Scientist: The target is a bacterial DUF3606 domain-containing protein, and the site is a mostly helical patch with adjoining loops. The binder is an antibody Fv, numbered sequentially along each chain.

Target: MTFHQQEKTMPDDLSNRGGQDRSRINVNEEHEVRYWTEALGVDEETLRKAVAEAGTSAEAVRTFLGKQ

Starting Fv: VH: QVQLVQSGAEVKKPGASVKVSCKGSGYTFTDYIMHWVRQAPGQRLEWIGEIFPFTGKTKYNQKFKGRVTLTVDISASTAYMELSSLRSEDTAVYYCARLTPSGSFDIWGQGTLVTVSS VL: DVVMTQSPLSLPVTPGEPASISCRSSQSLLESEGYTTLNWYLQKPGQSPQLLIYGVSKRASGVPDRFSGSGSGTDFTLKISRVEAEDVGVYYCMQSLYSPFTFGQGTKVEIK

In silico complex, binder last:
């Protein structure tokens, strides 16, 4: 099965717009996976695990990665 | 509110260096890749390079390789661009801009005019 | 480097009339995974660029719906359905798929 399943879901989360905002990580978009692996200095497997365990909040993911 | 505030205008002689600062506020500095772009008078925008604030990793437009250095001070939420061996064609407005995960520059600094003249 | 070519370079318009700006890339910005990092910016006189459109067709926050983007591959278009006086300035397309990121020459939109 070679199709990337889904989808187009979406663009940036609207909640990530303001000051003190909390960026959200969408691992279903390959361009976001490329962005966040570079921005956080981790590989894709590590990023996906962090999101699966800590949720999509960039702050929660950074905190999770710091405990590893 | 999210903003990027740059240091003030500079006048330099050929052969000198310039260092422009860009302070981010109102957002998590390490979540966004910082980019630098310049615009010479009447010309198109030209990408200089990027720095990943969390890691300090840089990528440069090869046009500027050897003359540009990008750095960050995470504790001050500030990015810096240093351009050396200045020439008159480096006269431009220099912008910092943050890149979002969508691949776009959603917030730009106000620009810093660098004038290189003898 | 990917060369981005805009046309026209100068676009005088009458308020209330439509405007259309073309952007062509020298190589395909092929939409792998359904997303193409092709963006449009407006630089109003004396100001920094501001984001109008990202991902070919998505409007940035606060951008009026009279602005729309379309295209794929190498050909992209920005349309303004009814130009207003506040829309004057220079419009740039940019690709952020390939390094270095590259901009078009700009299209100066002005009221005639």
């Amino acid at each position: 099965m070679t199709f990337h399943q889904q989808e187009k879901t979406m663009p940036d989360d609207l909640s990530n717009r303001g000051g003190q905002d909390r960026s959200r990580i969408n691992v279903n978009e390959e361009h976001e996976v490329r962005y966040w692996t570079e921005a956080l200095g981790v590989d894709e497997e590590t990023l996906r695990k962090a999101v699966a365990e800590a949720g999509t909040s960039a702050e929660a993911v950074r905190t999770f990665l710091g405990k590893q | 509110q999210v903003q990027l505030v740059q240091s003030g205008a500079e006048v330099k002689k050929p052969g000198a260096s310039v260092k422009v600062s860009c302070k981010g506020s109102g957002y998590t500095f390490t979540d966004y890749i910082m980019h630098w772009v310049r615009q010479a008078p009447g010309q198109r925008l030209e990408w200089i390079g990027e720095i990943f604030p969390f890691t300090g990793k840089t990528k440069y437009n090869q046009k500027f390789k050897g003359r540009v250095t990008l750095t960050v001070d995470i504790s001050a939420s500030t990015a810096y661009m240093e351009l050396s061996s200045l020439r008159s064609e480096d006269t431009a407005v220099y912008y910092c801009a943050r890149l979002t995960p969508s691949g776009s520059f959603d917030i730009w600094g106000q620009g810093t005019l660098v004038t290189v003249s003898s | 480097d990917v060369v981005m070519t805009q046309s026209p370079l100068s676009l005088p318009v009458t308020p209330g009339e439509p405007a259309s700006i073309s952007c062509r890339s020298s190589q395909s910005l092929l939409e792998s995974e359904g997303y193409t990092t092709l963006n449009w910016y407006l630089q109003k006189p004396g100001q920094s660029p501001q984001l109008l459109i990202y991902g070919v067709s998505k409007r940035a926050s606060g951008v009026p719906d009279r602005f729309s983007g379309s295209g794929s591959g190498t050909d992209f278009t920005l349309k303004i359905s009814r130009v207003e006086a506040e829309d004057v300035g220079v419009y740039y397309c940019m690709q952020s798929l390939y390094s270095p990121f590259t901009f078009g020459q700009g299209t100066k939109v002005e009221i005639k």

Colleague: All structures and binding changes here are computed, reflecting a model's assessment of each interface rather than measurements.

Scientist: Heavy-chain Leu99 rests against target Tyr35 and makes a backbone hydrogen bond to it. Would L99F disrupt binding?

Colleague: No, predicted binding looks undisturbed. The pose shifts, but phenylalanine preserves both interactions. The starting design remains the incumbent, our best so far.

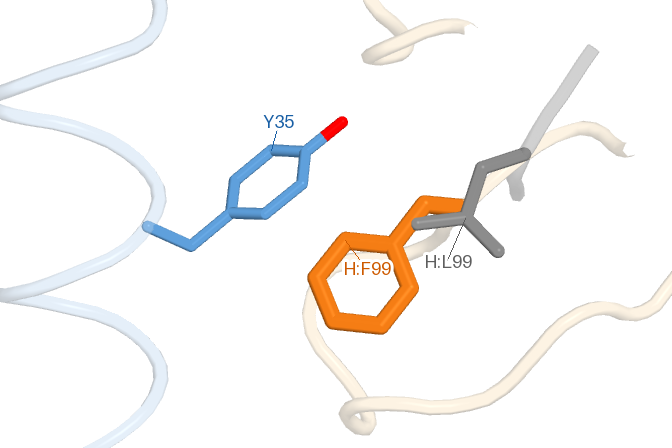
Heavy-chain L99F beside target Tyr35, with the old side chain gray, the new orange and target residues blue. Throughout, dashed lines are the polar contacts of just the one model drawn; the text counts only contacts that most of the models share.

Scientist: Heavy-chain Pro101 nestles against target Glu32, Tyr35 and Trp36. How does P101F stack up against the incumbent?

Colleague: Far behind it in predicted binding. This candidate has no reliable pose, so I can only infer that phenylalanine is too bulky or that proline's rigidity supports the loop.

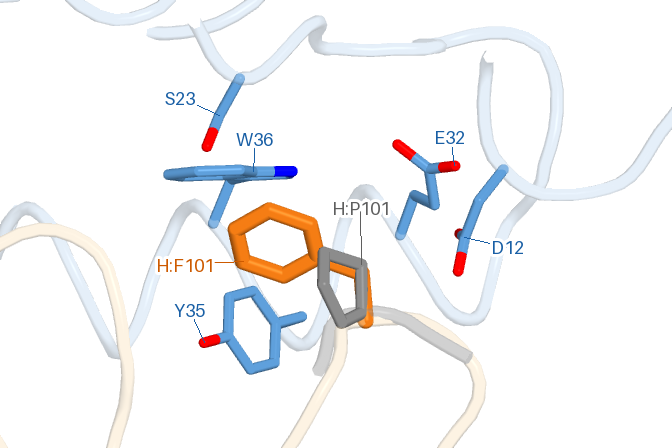
Heavy-chain P101F laid onto the earlier pose, with target Glu32, Tyr35 and Trp36.

Scientist: Heavy-chain Ser102 grazes target His31. Should I expect S102R to boost binding?

Colleague: No, expect no real change. Arginine forms a salt bridge with target Glu32 in a shifted pose, perhaps only repaying the cost of shedding water.

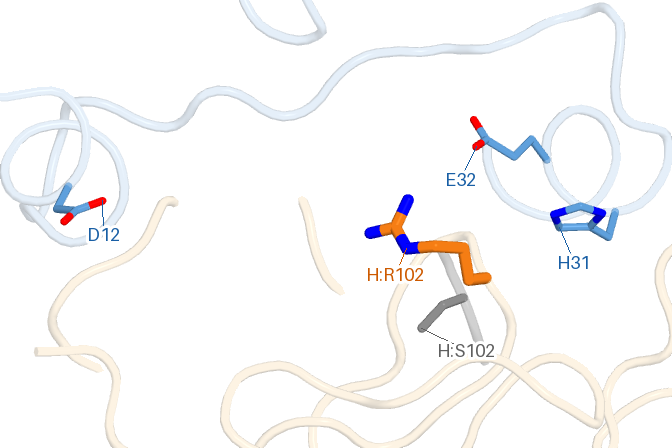
Heavy-chain S102R with target Asp12, His31 and Glu32.

Scientist: Light-chain Tyr35 leans on target His31. Does Y35H disrupt association?

Colleague: No, modelled association is essentially unaffected. The pose moves, yet histidine keeps the contact, suggesting either ring serves.

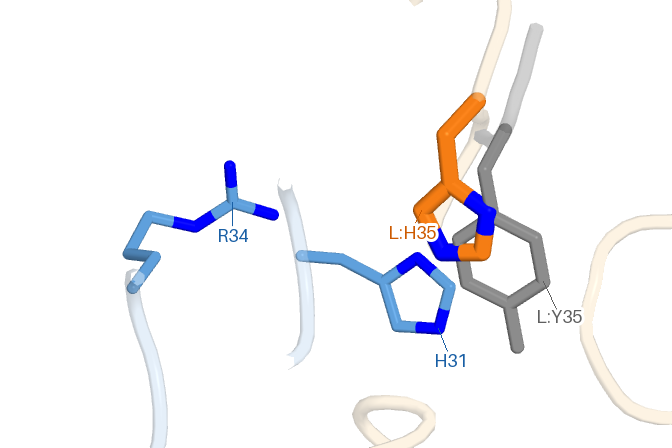
Light-chain Y35H near target His31 and Arg34, with the old binder laid onto the new pose.

Scientist: Light-chain Glu31 has no consistent target contact. What's the verdict on E31F?

Colleague: Favourable: predicted binding improves, making this the incumbent. Phenylalanine lies against target Glu30 and Arg34, probably covering their hydrocarbon stems. The pose also shifts, parting light-chain Glu33 from target Glu30, so reduced repulsion may contribute.

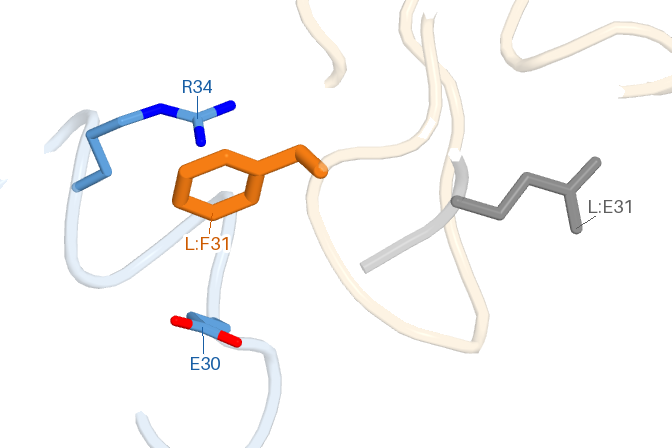
Light-chain E31F near target Glu30 and Arg34, with the old binder laid onto the new pose.

Scientist: Heavy-chain Phe52 presses against target Glu38 and Ala39. Would F52A disrupt binding?

Colleague: No, it greatly enhances predicted binding and is carried forward. Alanine still touches target Ala39, and the binder resettles so that heavy-chain Ile33 reaches target Glu38. The ring may have obstructed a closer fit. The gain comes despite heavy-chain Glu50 approaching the like-charged Glu38, and heavy-chain Gly26 and Tyr32 losing hydrogen bonds to target Asp21 and Ser23, respectively.

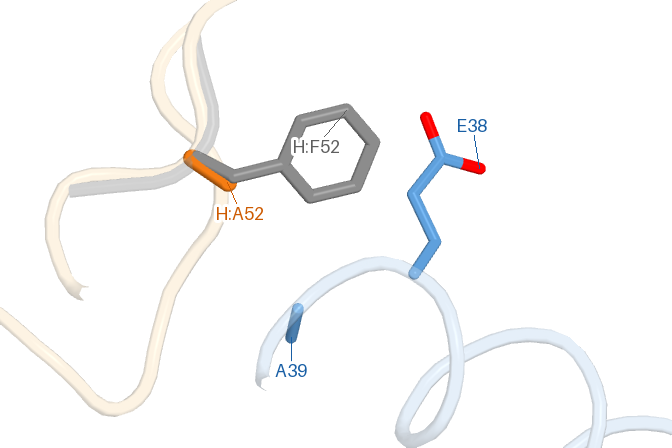
Heavy-chain F52A near target Glu38 and Ala39, with the old binder laid onto the new pose.

Scientist: Heavy-chain Ile33 now contacts target Tyr35, Glu38 and Ala39, with a backbone hydrogen bond to that tyrosine. How does I33F compare with the incumbent?

Colleague: Behind it in computed binding. Phenylalanine touches the same residues but loses the hydrogen bond. Heavy-chain Thr28, Thr30 and Ala52 also lose contacts, although heavy-chain Tyr32 regains its bond. The larger ring probably wedges the surfaces apart.

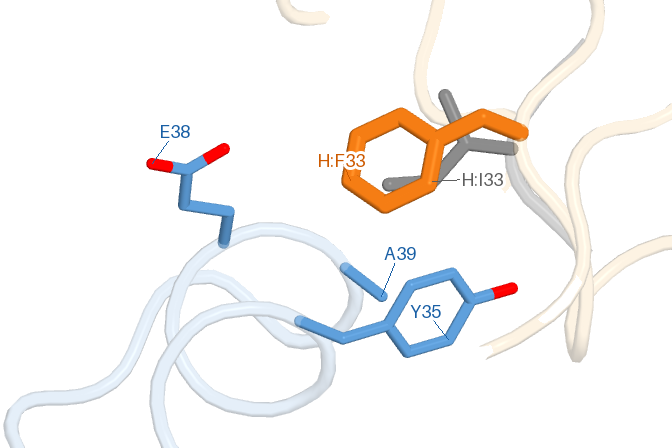
Heavy-chain I33F with target Tyr35, Glu38 and Ala39.

Scientist: Heavy-chain Thr30 hydrogen-bonds to target Arg62. Should I expect T30L to boost binding?

Colleague: Yes, a boost is predicted, and this candidate becomes the incumbent. In an adjusted pose, leucine lies against Arg62. Nonpolar contact with arginine's long side chain may be worth more than a hydrogen bond that water can replace.

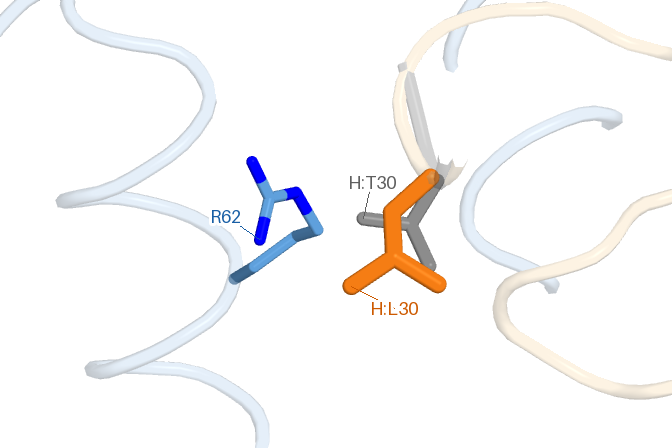
Heavy-chain T30L with target Arg62.

Scientist: Heavy-chain Lys59 forms a salt bridge with target Glu38. Does K59R disrupt association?

Colleague: No, predicted association holds steady. Arginine keeps the bridge, so either positive side chain seems adequate. Lysine stays.

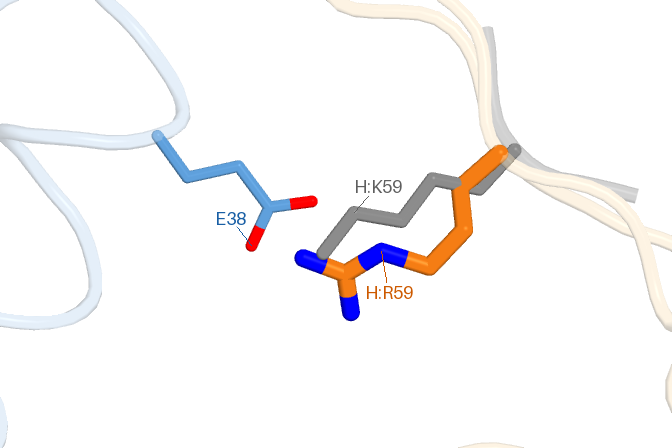
Heavy-chain K59R with target Glu38.

Scientist: Heavy-chain Leu99 still has its packing and backbone hydrogen bond with target Tyr35. What's the verdict on L99F in this incumbent?

Colleague: Neutral again, with predicted binding about the same. Both interactions persist, and heavy-chain Tyr32 regains its bond to target Ser23. The extra bulk apparently adds little.

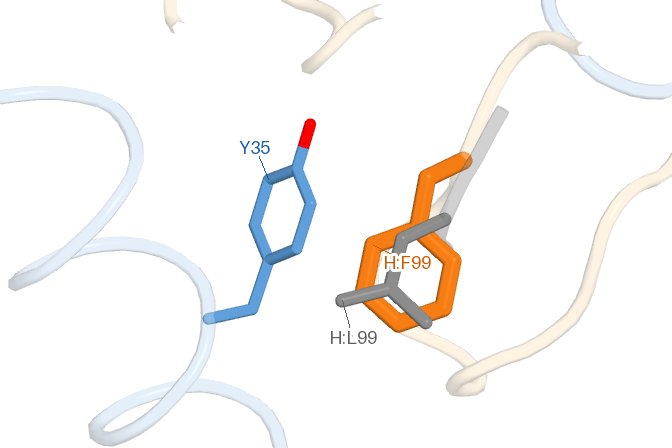
Heavy-chain L99F with target Tyr35.

Scientist: Heavy-chain Gly26 just brushes target Asp21. Would G26K disrupt binding?

Colleague: No, modelled binding looks undisturbed. Lysine only skims target Gly19 and Gln20, probably too lightly to matter.

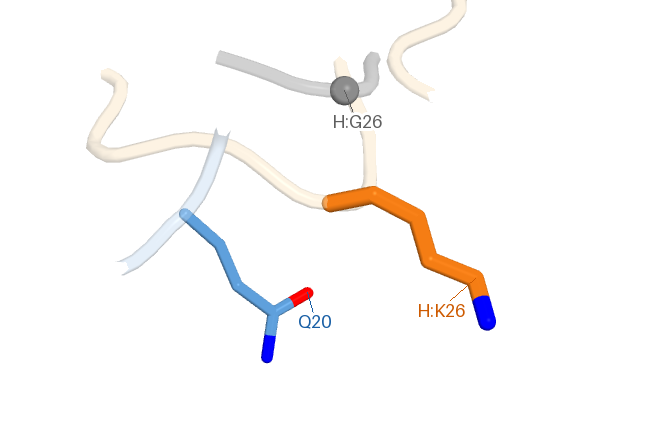
Heavy-chain G26K with target Gln20.

Scientist: Heavy-chain Thr28 hydrogen-bonds to the backbone of target Asp21. How does T28Q stack up?

Colleague: Roughly level with the incumbent in predicted binding. Glutamine bonds to target Gln20 and Arg62 instead, and heavy-chain Tyr32 to target Ser23. It looks like an even exchange of polar contacts.

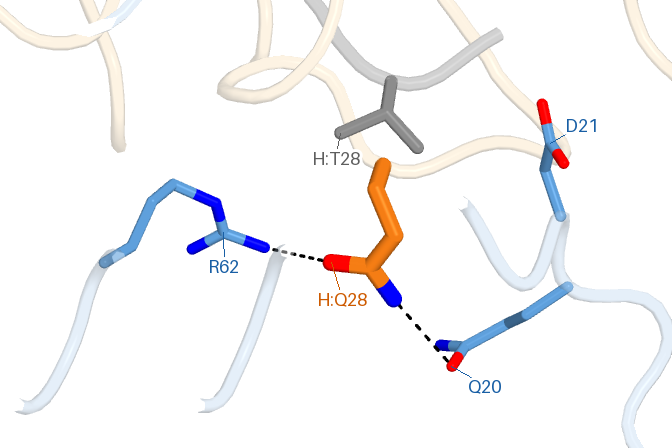
Heavy-chain T28Q with target Gln20, Asp21 and Arg62.

Scientist: Light-chain Leu30 makes no lasting contact with the target. Should I expect a boost from L30D?

Colleague: No, expect no change. Aspartate finds no stable partner either, which probably explains it.

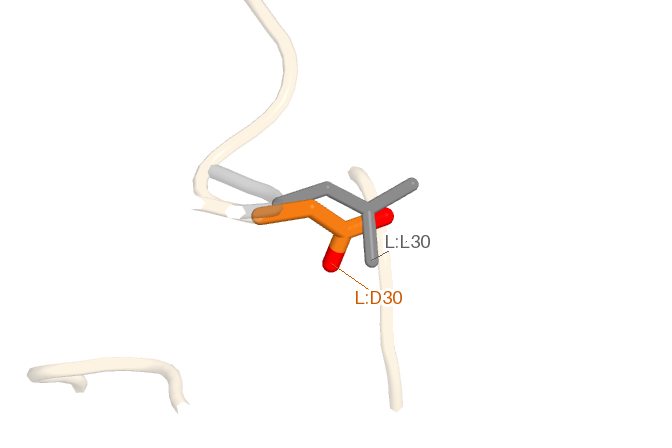
Light-chain L30D, with no target residue close enough to draw.

Scientist: In the incumbent, light-chain Glu33 is back against the like-charged target Glu30. Does E33D disrupt association?

Colleague: No, computed association is about the same. Aspartate still touches Glu30 and adds a hydrogen bond to the backbone of target His31, apparently worth little here.

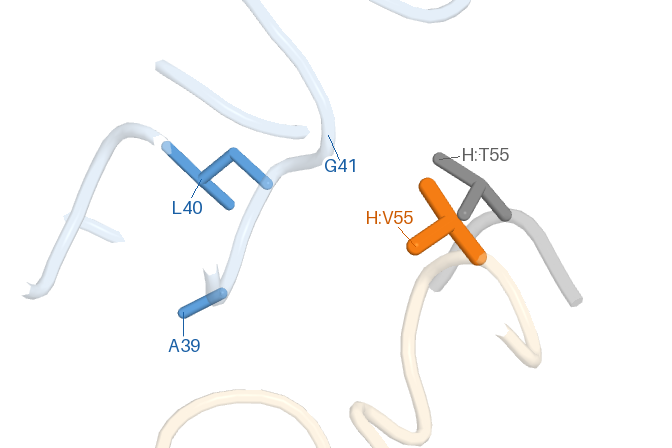
Heavy-chain T55V with target Ala39, Leu40 and Gly41.



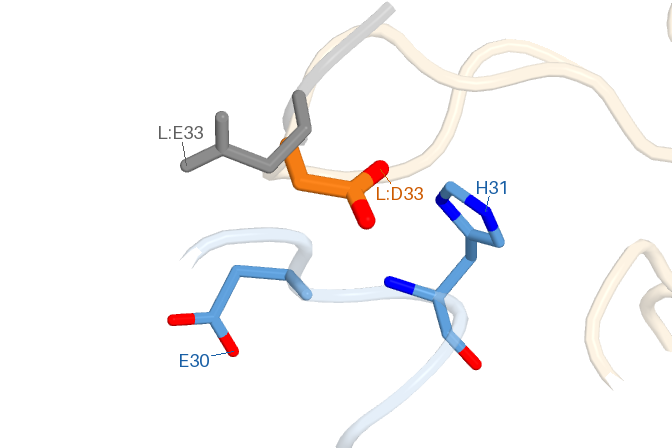
Light-chain E33D with target Glu30 and His31.

Scientist: Just before that candidate in the series comes a substitution at heavy-chain Thr55, which lightly touches target Ala39, Leu40 and Gly41. What's the verdict on T55V?

Colleague: Neutral, with predicted binding essentially unchanged. Valine settles against Leu40 and Gly41 as the pose shifts, but being threonine's size, it may bury little extra surface.

Scientist: Returning to light-chain Glu33, beside target Glu30, would E33Y disrupt binding?

Colleague: No, predicted binding looks undisturbed. Tyrosine keeps the contact without the negative charge, suggesting that this repulsion costs the incumbent little.

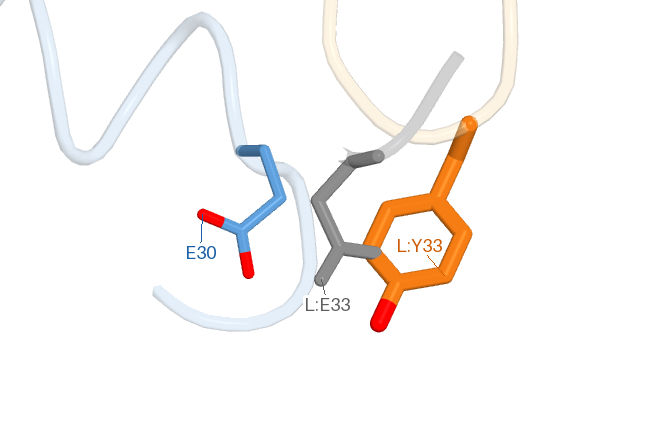
Light-chain E33Y with target Glu30.

Scientist: Which design is best overall?

Colleague: The one combining light-chain E31F with heavy-chain F52A and T30L. Its predicted binding is far better than the starting design's, and its interface is confidently modelled.

Final Fv: VH: QVQLVQSGAEVKKPGASVKVSCKGSGYTFLDYIMHWVRQAPGQRLEWIGEIAPFTGKTKYNQKFKGRVTLTVDISASTAYMELSSLRSEDTAVYYCARLTPSGSFDIWGQGTLVTVSS VL: DVVMTQSPLSLPVTPGEPASISCRSSQSLLFSEGYTTLNWYLQKPGQSPQLLIYGVSKRASGVPDRFSGSGSGTDFTLKISRVEAEDVGVYYCMQSLYSPFTFGQGTKVEIK

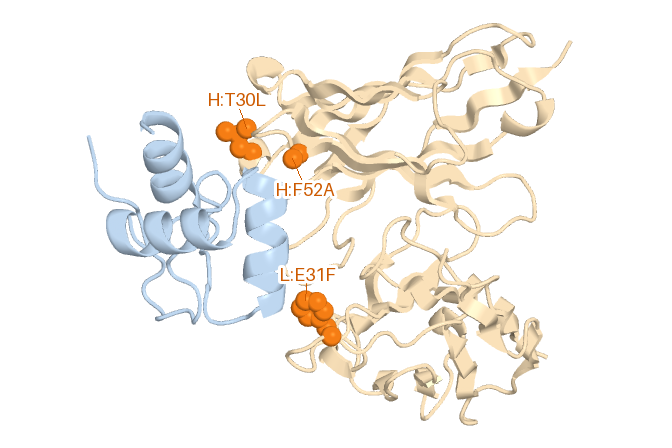
The whole final complex, with the target pale blue, the binder pale orange and side chains that differ from the start as orange spheres.

Scientist: So what does this target want from a binder?

Colleague: The predictions favour a close fit around target Tyr35, supplied by heavy-chain Asp31, Ile33, Leu99 and Pro101. Isoleucine and proline are both preferred to phenylalanine at their positions, whereas position 99 accepts leucine or phenylalanine. Heavy-chain position 52, facing target Ala39, does best small.

Around that core, they favour hydrophobic side chains against long charged ones: light-chain Phe31 on target Glu30 and Arg34, and heavy-chain Leu30 on target Arg62. Heavy-chain Phe54 also covers target Leu40 and Arg62. Salt bridges join heavy-chain Asp31 to target Arg62, and lysine or arginine at heavy-chain position 59 to target Glu38.

The predictions argue against phenylalanine at heavy-chain positions 33, 52 and 101, and show little reward for extra polar contacts at the rim.